Substitutions in a minibinder against chloroplast ribosomal protein S6

The target is the chloroplastic 30S ribosomal protein S6 from Rhodophyta.

Target sequence: MILNNYETIYILRPNTSEDTSIELINSYKFIIQSHGGQNIFVQHKGRRHLSFSIKNNYDGIYVQINYEGNGVIVKALEKAMKFNDSIIRYLTIRQNLTHANIVQI

Starting minibinder: MLKVKITKSEYEEIKKMLIENEDFTIPDVEVEDGGDDTYNVYIDVEDPEELKEFLKDYFEVEILN

In silico complex, binder last:
């Protein structure tokens, strides 16, 4: 099975509780893992001012998930985000980059 | 599909625009090395000409064939 590198960014409503944010992170990690995804790395980027208001929100909480997966994983993940009222936007990018562009520890 | 070559710093701003601007549907995106501190970005959106004109107004992008 060939896995590809993905980056999914999602934006939470600014009034989303920390407990809810953590539960969503765990839920999305479970979706990725349960479908055979791996190398999951989550970055809570924090509350940011939005350049454009989204659904009457002028701020949002950015979360970034980097993972190895496939199209089935991406579709399952984005479906979960689409139907969650706490998530105002999301974007997935397939990354076809060299090791020099991968986040290093 | 819209294909652009952008700098790595502009890429971060373009990601922000794509996710935050409700005027555009959320596209399918792929990124690869473009060489010389650039990325080649492939953006699969319903109206690539509309996105192209927006990007040229706000960013210094090189449109690829």
């Amino acid at each position: 099975m060939i896995l590809n590198n993905y980056e999914t960014i999602y934006i939470l409503r600014p009034n989303t509780s920390e407990d809810t944010s953590i539960e969503l992170i765990n839920s999305y990690k479970f979706i990725i893992q349960s479908h055979g995804g791996q190398n999951i790395f989550v970055q809570h980027k924090g509350r940011r001012h939005l350049s454009f208001s989204i659904k009457n929100n002028y701020d949002g909480i950015y979360v970034q998930i980097n993972y190895e997966g496939n199209g089935v994983i991406v579709k399952a993940l984005e479906k979960a985000m689409k139907f969650n009222d706490s998530i105002i936007r999301y974007l997935t990018i397939r990354q076809n980059l060299t090791h020099a562009n991968i986040v290093q520890i | 599909m819209l294909k652009v070559k952008i700098t790595k710093s502009e890429y971060e701003e373009i990601k922000k625009m794509l996710i935050e601007n409700e005027d555009f549907t959320i596209p399918d995106v792929e990124v690869e090395d473009g060489g010389d501190d650039t990325y080649n970005v492939y953006i699969d959106v319903e109206d690539p000409e509309e996105l192209k004109e927006f990007l040229k107004d706000y960013f210094e992008v090189e449109i690829l064939n």

Nothing here is measured in a lab: every structure and every outcome is a computational prediction.

1. With I19Y and I26V, the design ranks far worse than the starting sequence, which remains the baseline. In the baseline, Ile19 on the binder's first helix rests among the target's Ile9, Ile11, Tyr62, Tyr90 and Leu91, while binder loop residue Ile26 lies against target residues Arg89 to Leu91. The variant cannot be placed reliably, so its contacts are unknown. A bulky, hydroxyl-bearing ring may fit poorly on this largely nonpolar surface, but the shorter valine could also contribute.

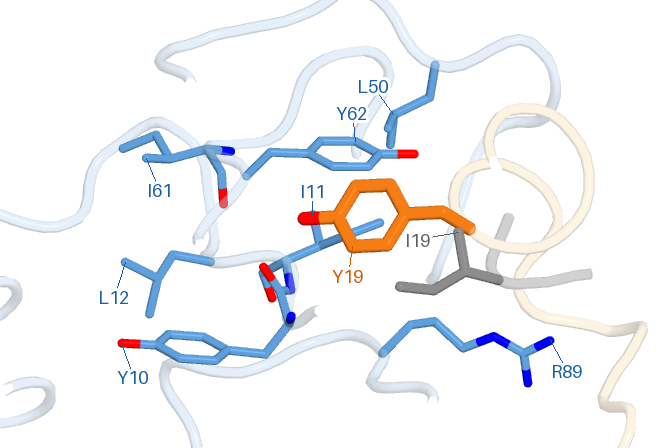
I19Y laid onto the baseline pose, with the old side chain gray, the new one orange, and target residues including Ile11, Tyr62 and Arg89 blue. These views use one predicted model apiece and draw its polar contacts as dashes; the text goes by what most predictions agree on, which may be fewer bonds.

2. E20I and E32I together are expected to reduce affinity, and neither is kept. Glu20, on the binder's first helix, hydrogen-bonds to the target's Tyr62 and Ser51 backbone. Isoleucine still touches the target loop around Ser51, but its hydrocarbon side chain can make neither bond. On the binder's second strand, Ile32 only grazes the target's Asn96, where Glu32 sits snugly. The lost hydrogen bonds are a plausible cost, though the two substitutions are not separated here.

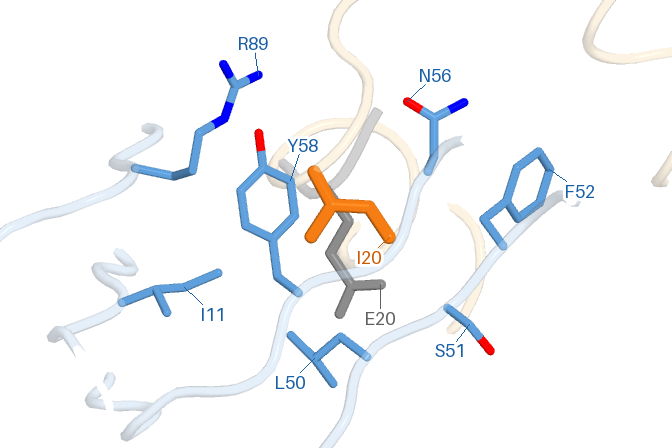
E20I beside the target's Leu50, Ser51, Phe52 and Tyr58.

3. The design carrying F54Y and Y58N ranks better and becomes the baseline. Both positions lie on the binder's second helix, and neither original residue has a lasting contact with the target. The new Tyr54 just brushes the target's Phe52, and Asn58 stays out of the interface. Meanwhile, the binder's Met17 and Glu20 both settle against that same Phe52. The benefit may therefore be indirect, through better seating of the first helix, and it cannot be assigned to either substitution alone.

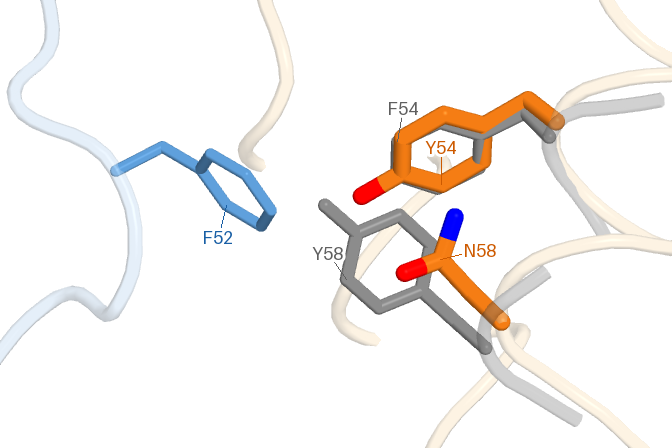
F54Y and Y58N with the target's Phe52.

4. T7L is expected to enhance affinity and joins the baseline. Position 7, on the binder's first strand, makes no persistent contact with the target as either threonine or leucine. The only interface change is that the binder's Ile26 leaves the target's Leu91, so the contacts do not explain the gain. A more hydrophobic side chain might help the binder's own fold, but that is conjecture.

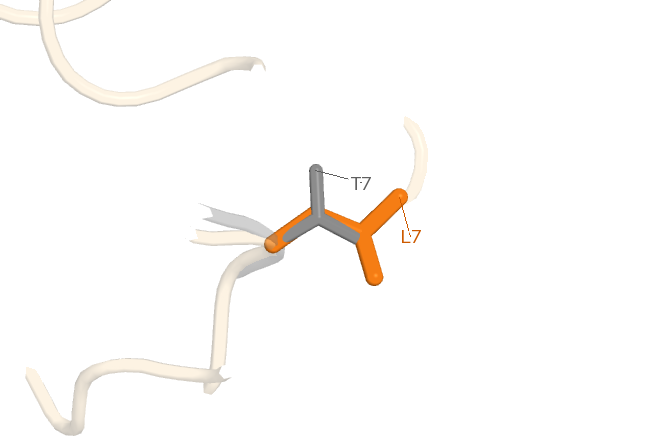
T7L, with no target residue near enough to be drawn.

5. Combining K16M, E22I and V31H gives a design that ranks far worse, and the baseline stands. On the binder's first helix, Met16 trades lysine's hydrogen bond to the target's His49 backbone for contact with target Lys45, Arg48 and Tyr62. In the following loop, Glu22 touches the target's Ile54 and hydrogen-bonds to its Lys55 backbone, whereas Ile22 meets target Arg89 and Leu91 instead. His31 keeps valine's contacts on the binder's second strand. The binder's Met17 and Glu20 also leave target Phe52, suggesting a disturbed helix and loop, with no single substitution identifiable as the cause.

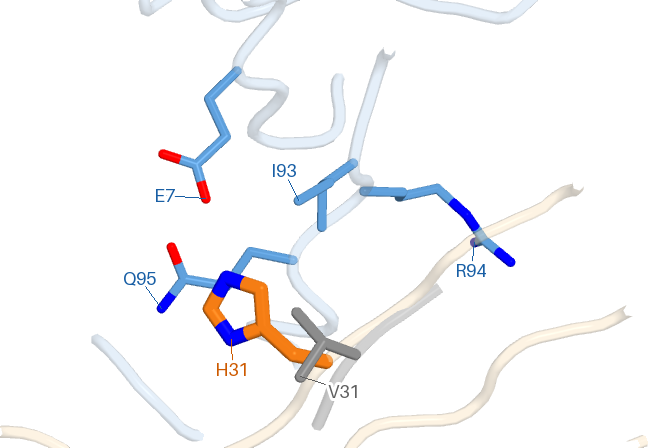
V31H near the target's Glu7, Ile93, Arg94 and Gln95.

6. E32H leaves the ranking essentially unchanged and is not adopted. Histidine lies against the target's Asn96 just as glutamate does, and the binder's Glu30 gains a salt bridge to target Arg94 without evident benefit. Position 32 does not appear to need a negative charge.

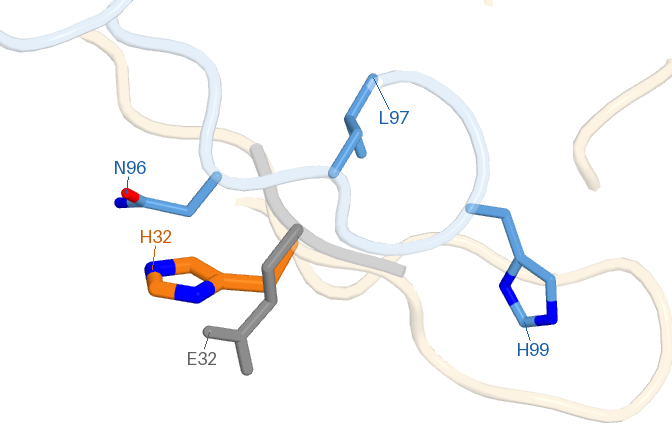
E32H beside the target's Asn96, Leu97 and His99.

7. The design with I19L and E32S ranks about level with the baseline, which is retained. Leu19 covers the same target patch as isoleucine, keeps its backbone hydrogen bond to target Arg89, and also leans on that residue. Ser32 maintains the contact with target Asn96. Leucine and isoleucine are aliphatic side chains of equal size, which probably explains why the patch accommodates either.

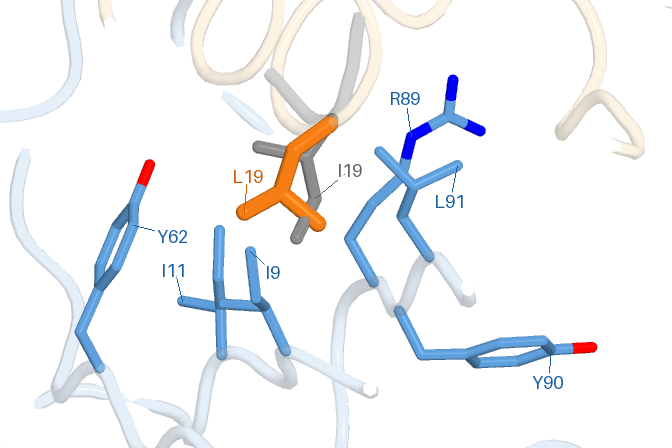
I19L among the target's Ile9, Ile11, Tyr62, Arg89, Tyr90 and Leu91.

8. M17H, E22W and I26K are expected to make a much weaker binder, and all are discarded. His17, on the binder's first helix, loses methionine's contact with target Phe52. In the binder's loop, Trp22 gives up target Ile54 and Lys55 and only skims Arg89, while Lys26 loses isoleucine's hold on target Arg89 and Tyr90. The backbone hydrogen bonds from the binder's Asn21 and Phe24 to Arg89 also disappear. The loop seems to lose much of its grip, although the share due to each substitution is unknown.

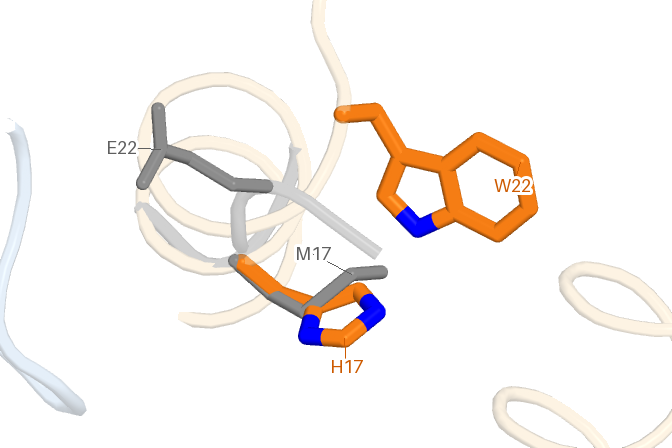
E22W and M17H, with the old binder laid onto the new pose and no target residue near enough to be drawn.

9. With L18E and F24W, the ranking is far worse, so the baseline is unchanged. In the baseline, Leu18 on the binder's first helix lightly touches target Arg89 and Leu91, and binder loop residue Phe24 hydrogen-bonds to Arg89 through its backbone. No trustworthy bound arrangement emerges for the variant. Since neither original side chain does much at the interface, they may instead support the binder's helix and loop, where a new charge or a larger ring could be disruptive.

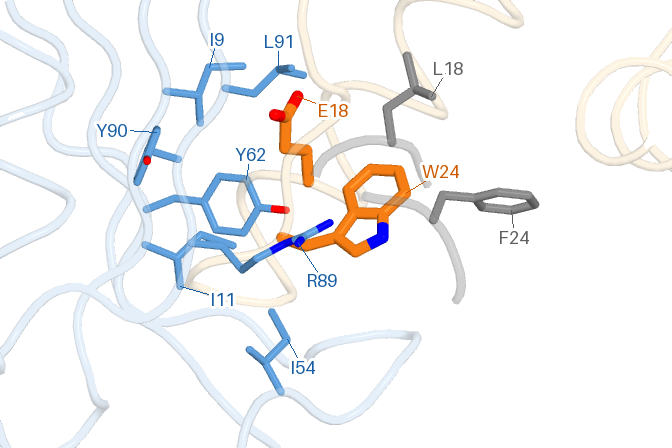
F24W and L18E laid onto the baseline pose, with target residues including Arg89, Tyr90 and Leu91.

10. E30T makes no appreciable difference to predicted affinity and is not carried forward. On the binder's second strand, Glu30 touches the target's Arg94 and Asn96 and hydrogen-bonds to the latter. Threonine keeps only the Arg94 contact. The bond to Asn96 thus appears dispensable, as polar contacts often are when water can replace them.

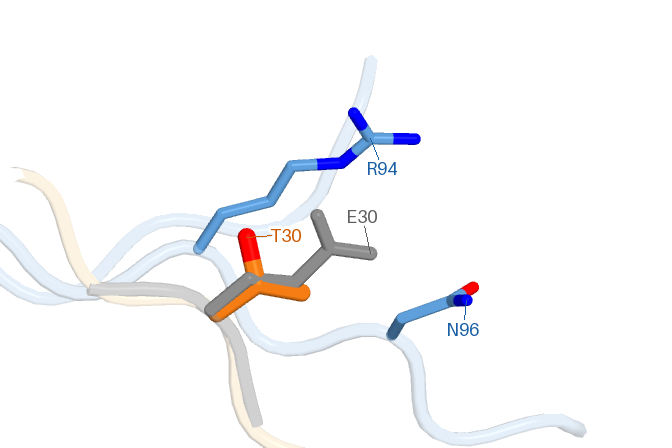
E30T with the target's Arg94 and Asn96.

11. M17I paired with E32I ranks worse and is set aside. The binder's Ile17 still meets target Phe52, but Ile32 scarcely reaches target Asn96, and the binder's Lys16 loses its hydrogen bond to the target's His49 backbone. Both this design and design 2 contain E32I, hinting that a branched hydrocarbon suits the polar Asn96 less than glutamate, histidine or serine does. Each includes another substitution, however, so the inference is tentative.

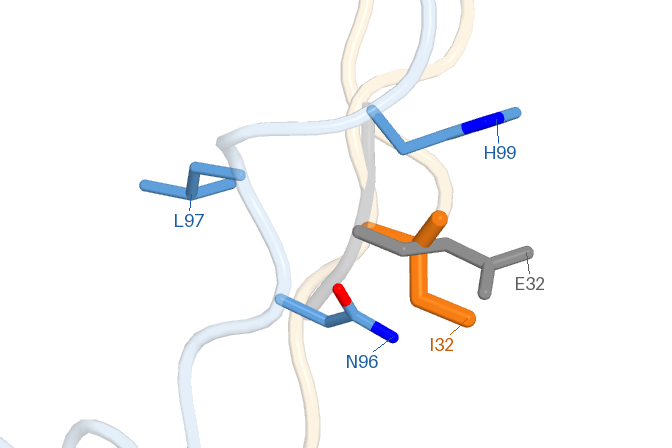
E32I beside the target's Asn96, Leu97 and His99.

12. On its own, I19Y is expected to reduce affinity sharply, and the baseline keeps isoleucine. Tyrosine still contacts the target's Ile9, Tyr62 and Leu91 and retains the backbone hydrogen bond to Arg89, but it loses target Ile11 and Tyr90. The binder's Met17 and Glu20 also come away from target Phe52. The ring is probably too large to sit here without shifting the helix. This substitution alone could account for the outcome of design 1, leaving the effect of I26V unresolved.

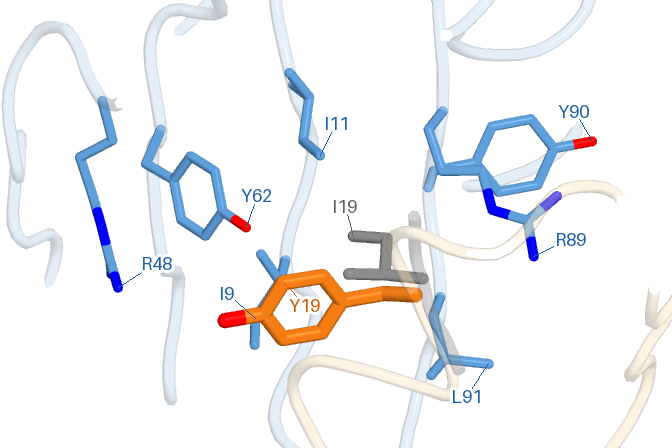
I19Y with target residues including Ile9, Ile11, Tyr62 and Leu91.

13. I19L, D28A and E53K together are expected to give a stronger binder, and all three enter the baseline. Leu19 again keeps isoleucine's contacts and adds one with target Arg89. Position 28 on the binder's second strand and position 53 on its second helix stay clear of the target, and the binder's Lys16 loses its bond to target His49. Because I19L brings no gain alongside E32S in design 7, it cannot simply be credited here. The other two substitutions make this acidic binder less negative, which might suit a target site bearing Arg89 and Arg94, but the contacts do not settle the matter.

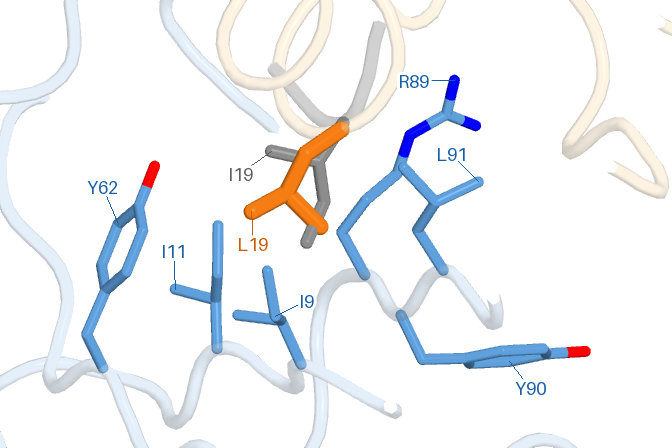
I19L surrounded by the target's Ile9, Ile11, Tyr62, Arg89, Tyr90 and Leu91.

14. L19F ranks far worse than the new baseline, so leucine stays. Phenylalanine touches everything leucine does and reaches the target's Tyr10 as well. Its neighbours on the binder, however, lose ground: Met17 leaves target Phe52, Glu20 loses its hydrogen bond to the Phe52 backbone, and Leu18 loses its backbone bond to target Arg89. Phenylalanine lacks tyrosine's hydroxyl, so aromatic bulk is the likelier problem in both cases. Extra contact at one position need not improve the whole interface.

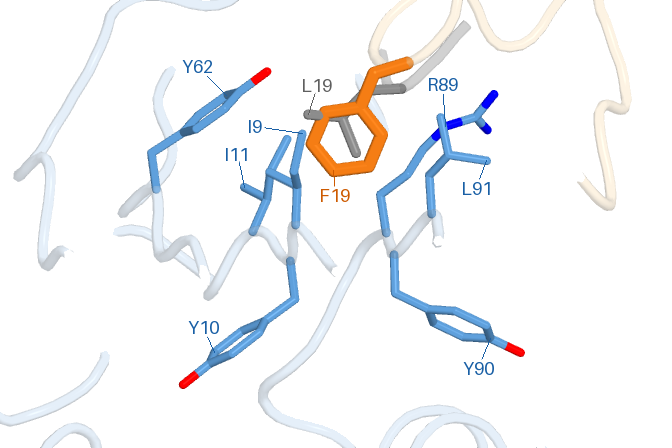
L19F with target residues including Ile9, Tyr10, Ile11 and Tyr62.

15. The combination of L19K and E32N is expected to bind much more weakly and is dropped. Its position on the target is too uncertain for contacts to be read. Lysine puts a charge where the binder's Leu19 meets the target's nonpolar Ile9, Ile11 and Leu91, and burying an unpaired charge is costly. Since position 32 tolerates other polar residues, L19K is the likelier cause, though it is not tested alone.

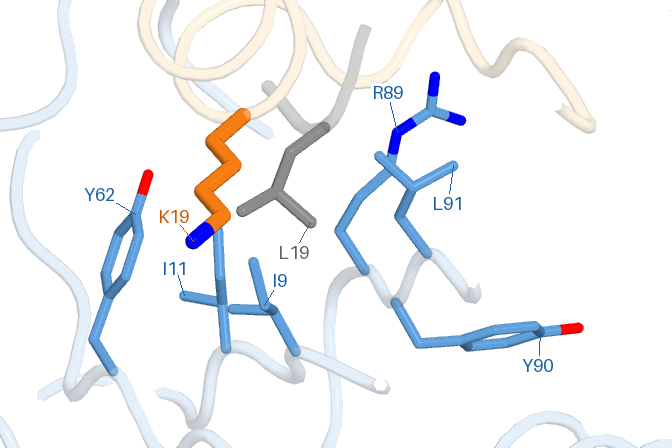
L19K laid onto the baseline pose, with target residues including Ile9, Ile11, Tyr62 and Leu91.

16. P27A ranks about the same as the baseline, which keeps proline. Alanine in this binder loop loses proline's contact with the target's Leu91, but the binder's Ile26 shifts from target Arg89 and Tyr90 onto Leu91. The binder's Lys16 also regains its hydrogen bond to the target's His49 backbone. These gains may offset the losses.

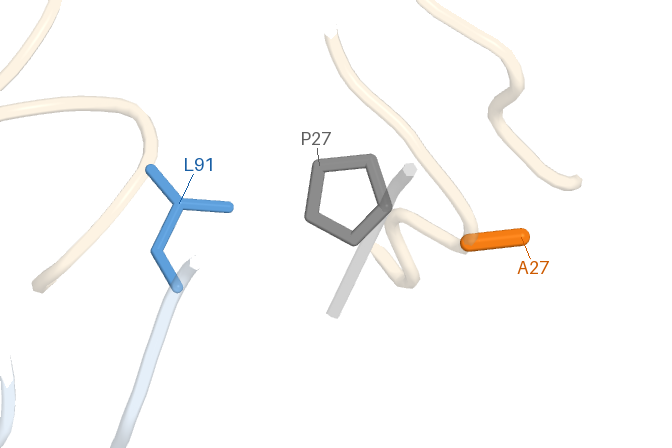
P27A with the target's Leu91.

17. With K16N, V29E and Y54S, the design ranks far worse and is not kept. Glu29, on the binder's second strand, preserves valine's backbone pairing with target Arg94, but sets a charged side chain against the target's nonpolar Ile93. Binder position 16 has only glancing contacts before and after, and Ser54 loses tyrosine's light touch on target Phe52. The binder's Met17 also leaves Phe52, and Glu20 loses its bond to that residue's backbone. New salt bridges to target Lys45 and Arg48 evidently do not compensate. Either the mismatch at Ile93 or the loosening around Phe52 could be responsible.

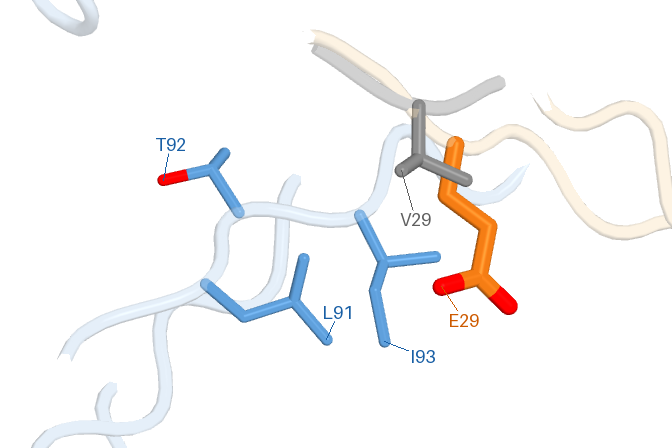
V29E beside the target's Leu91, Thr92 and Ile93.

The best design overall is design 13, which carries T7L, I19L, D28A, E53K, F54Y and Y58N. It ranks far better than the starting sequence, and its interface is predicted with confidence.

Final sequence: MLKVKILKSEYEEIKKMLLENEDFTIPAVEVEDGGDDTYNVYIDVEDPEELKKYLKDNFEVEILN

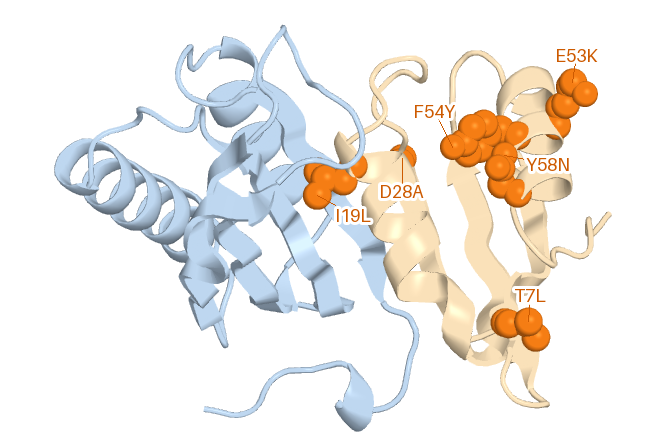
The final complex, with the target pale blue, the binder pale orange, and side chains that differ from the start as orange spheres.

For this target, the predictions favor a medium-sized aliphatic side chain, leucine or isoleucine, at binder position 19, facing the target's Ile9, Ile11, Tyr62, Tyr90 and Leu91. Aromatic rings there are strongly disfavored, and a charge probably is too. Nearby, the best design sets Met17 against target Phe52 and uses Glu20 and Glu22 to hydrogen-bond to the target's backbone between Ser51 and Lys55. It also keeps Leu18, Phe24 and Ile26 hydrophobic, in a stretch whose backbone holds target Arg89. Designs replacing these residues rank worse, though always with several substitutions at once.

On the binder's second strand, the predictions favor keeping Val29 and Val31, which cover target Ile93 while their backbones pair with target Arg94 and Asn96. Positions 27, 30 and 32 are more forgiving, accepting alanine, threonine and histidine respectively, although isoleucine at 32 may be best avoided. Finally, every improvement includes a substitution outside the direct interface, so the predictions favor preserving the central contacts while varying the parts of the binder around them.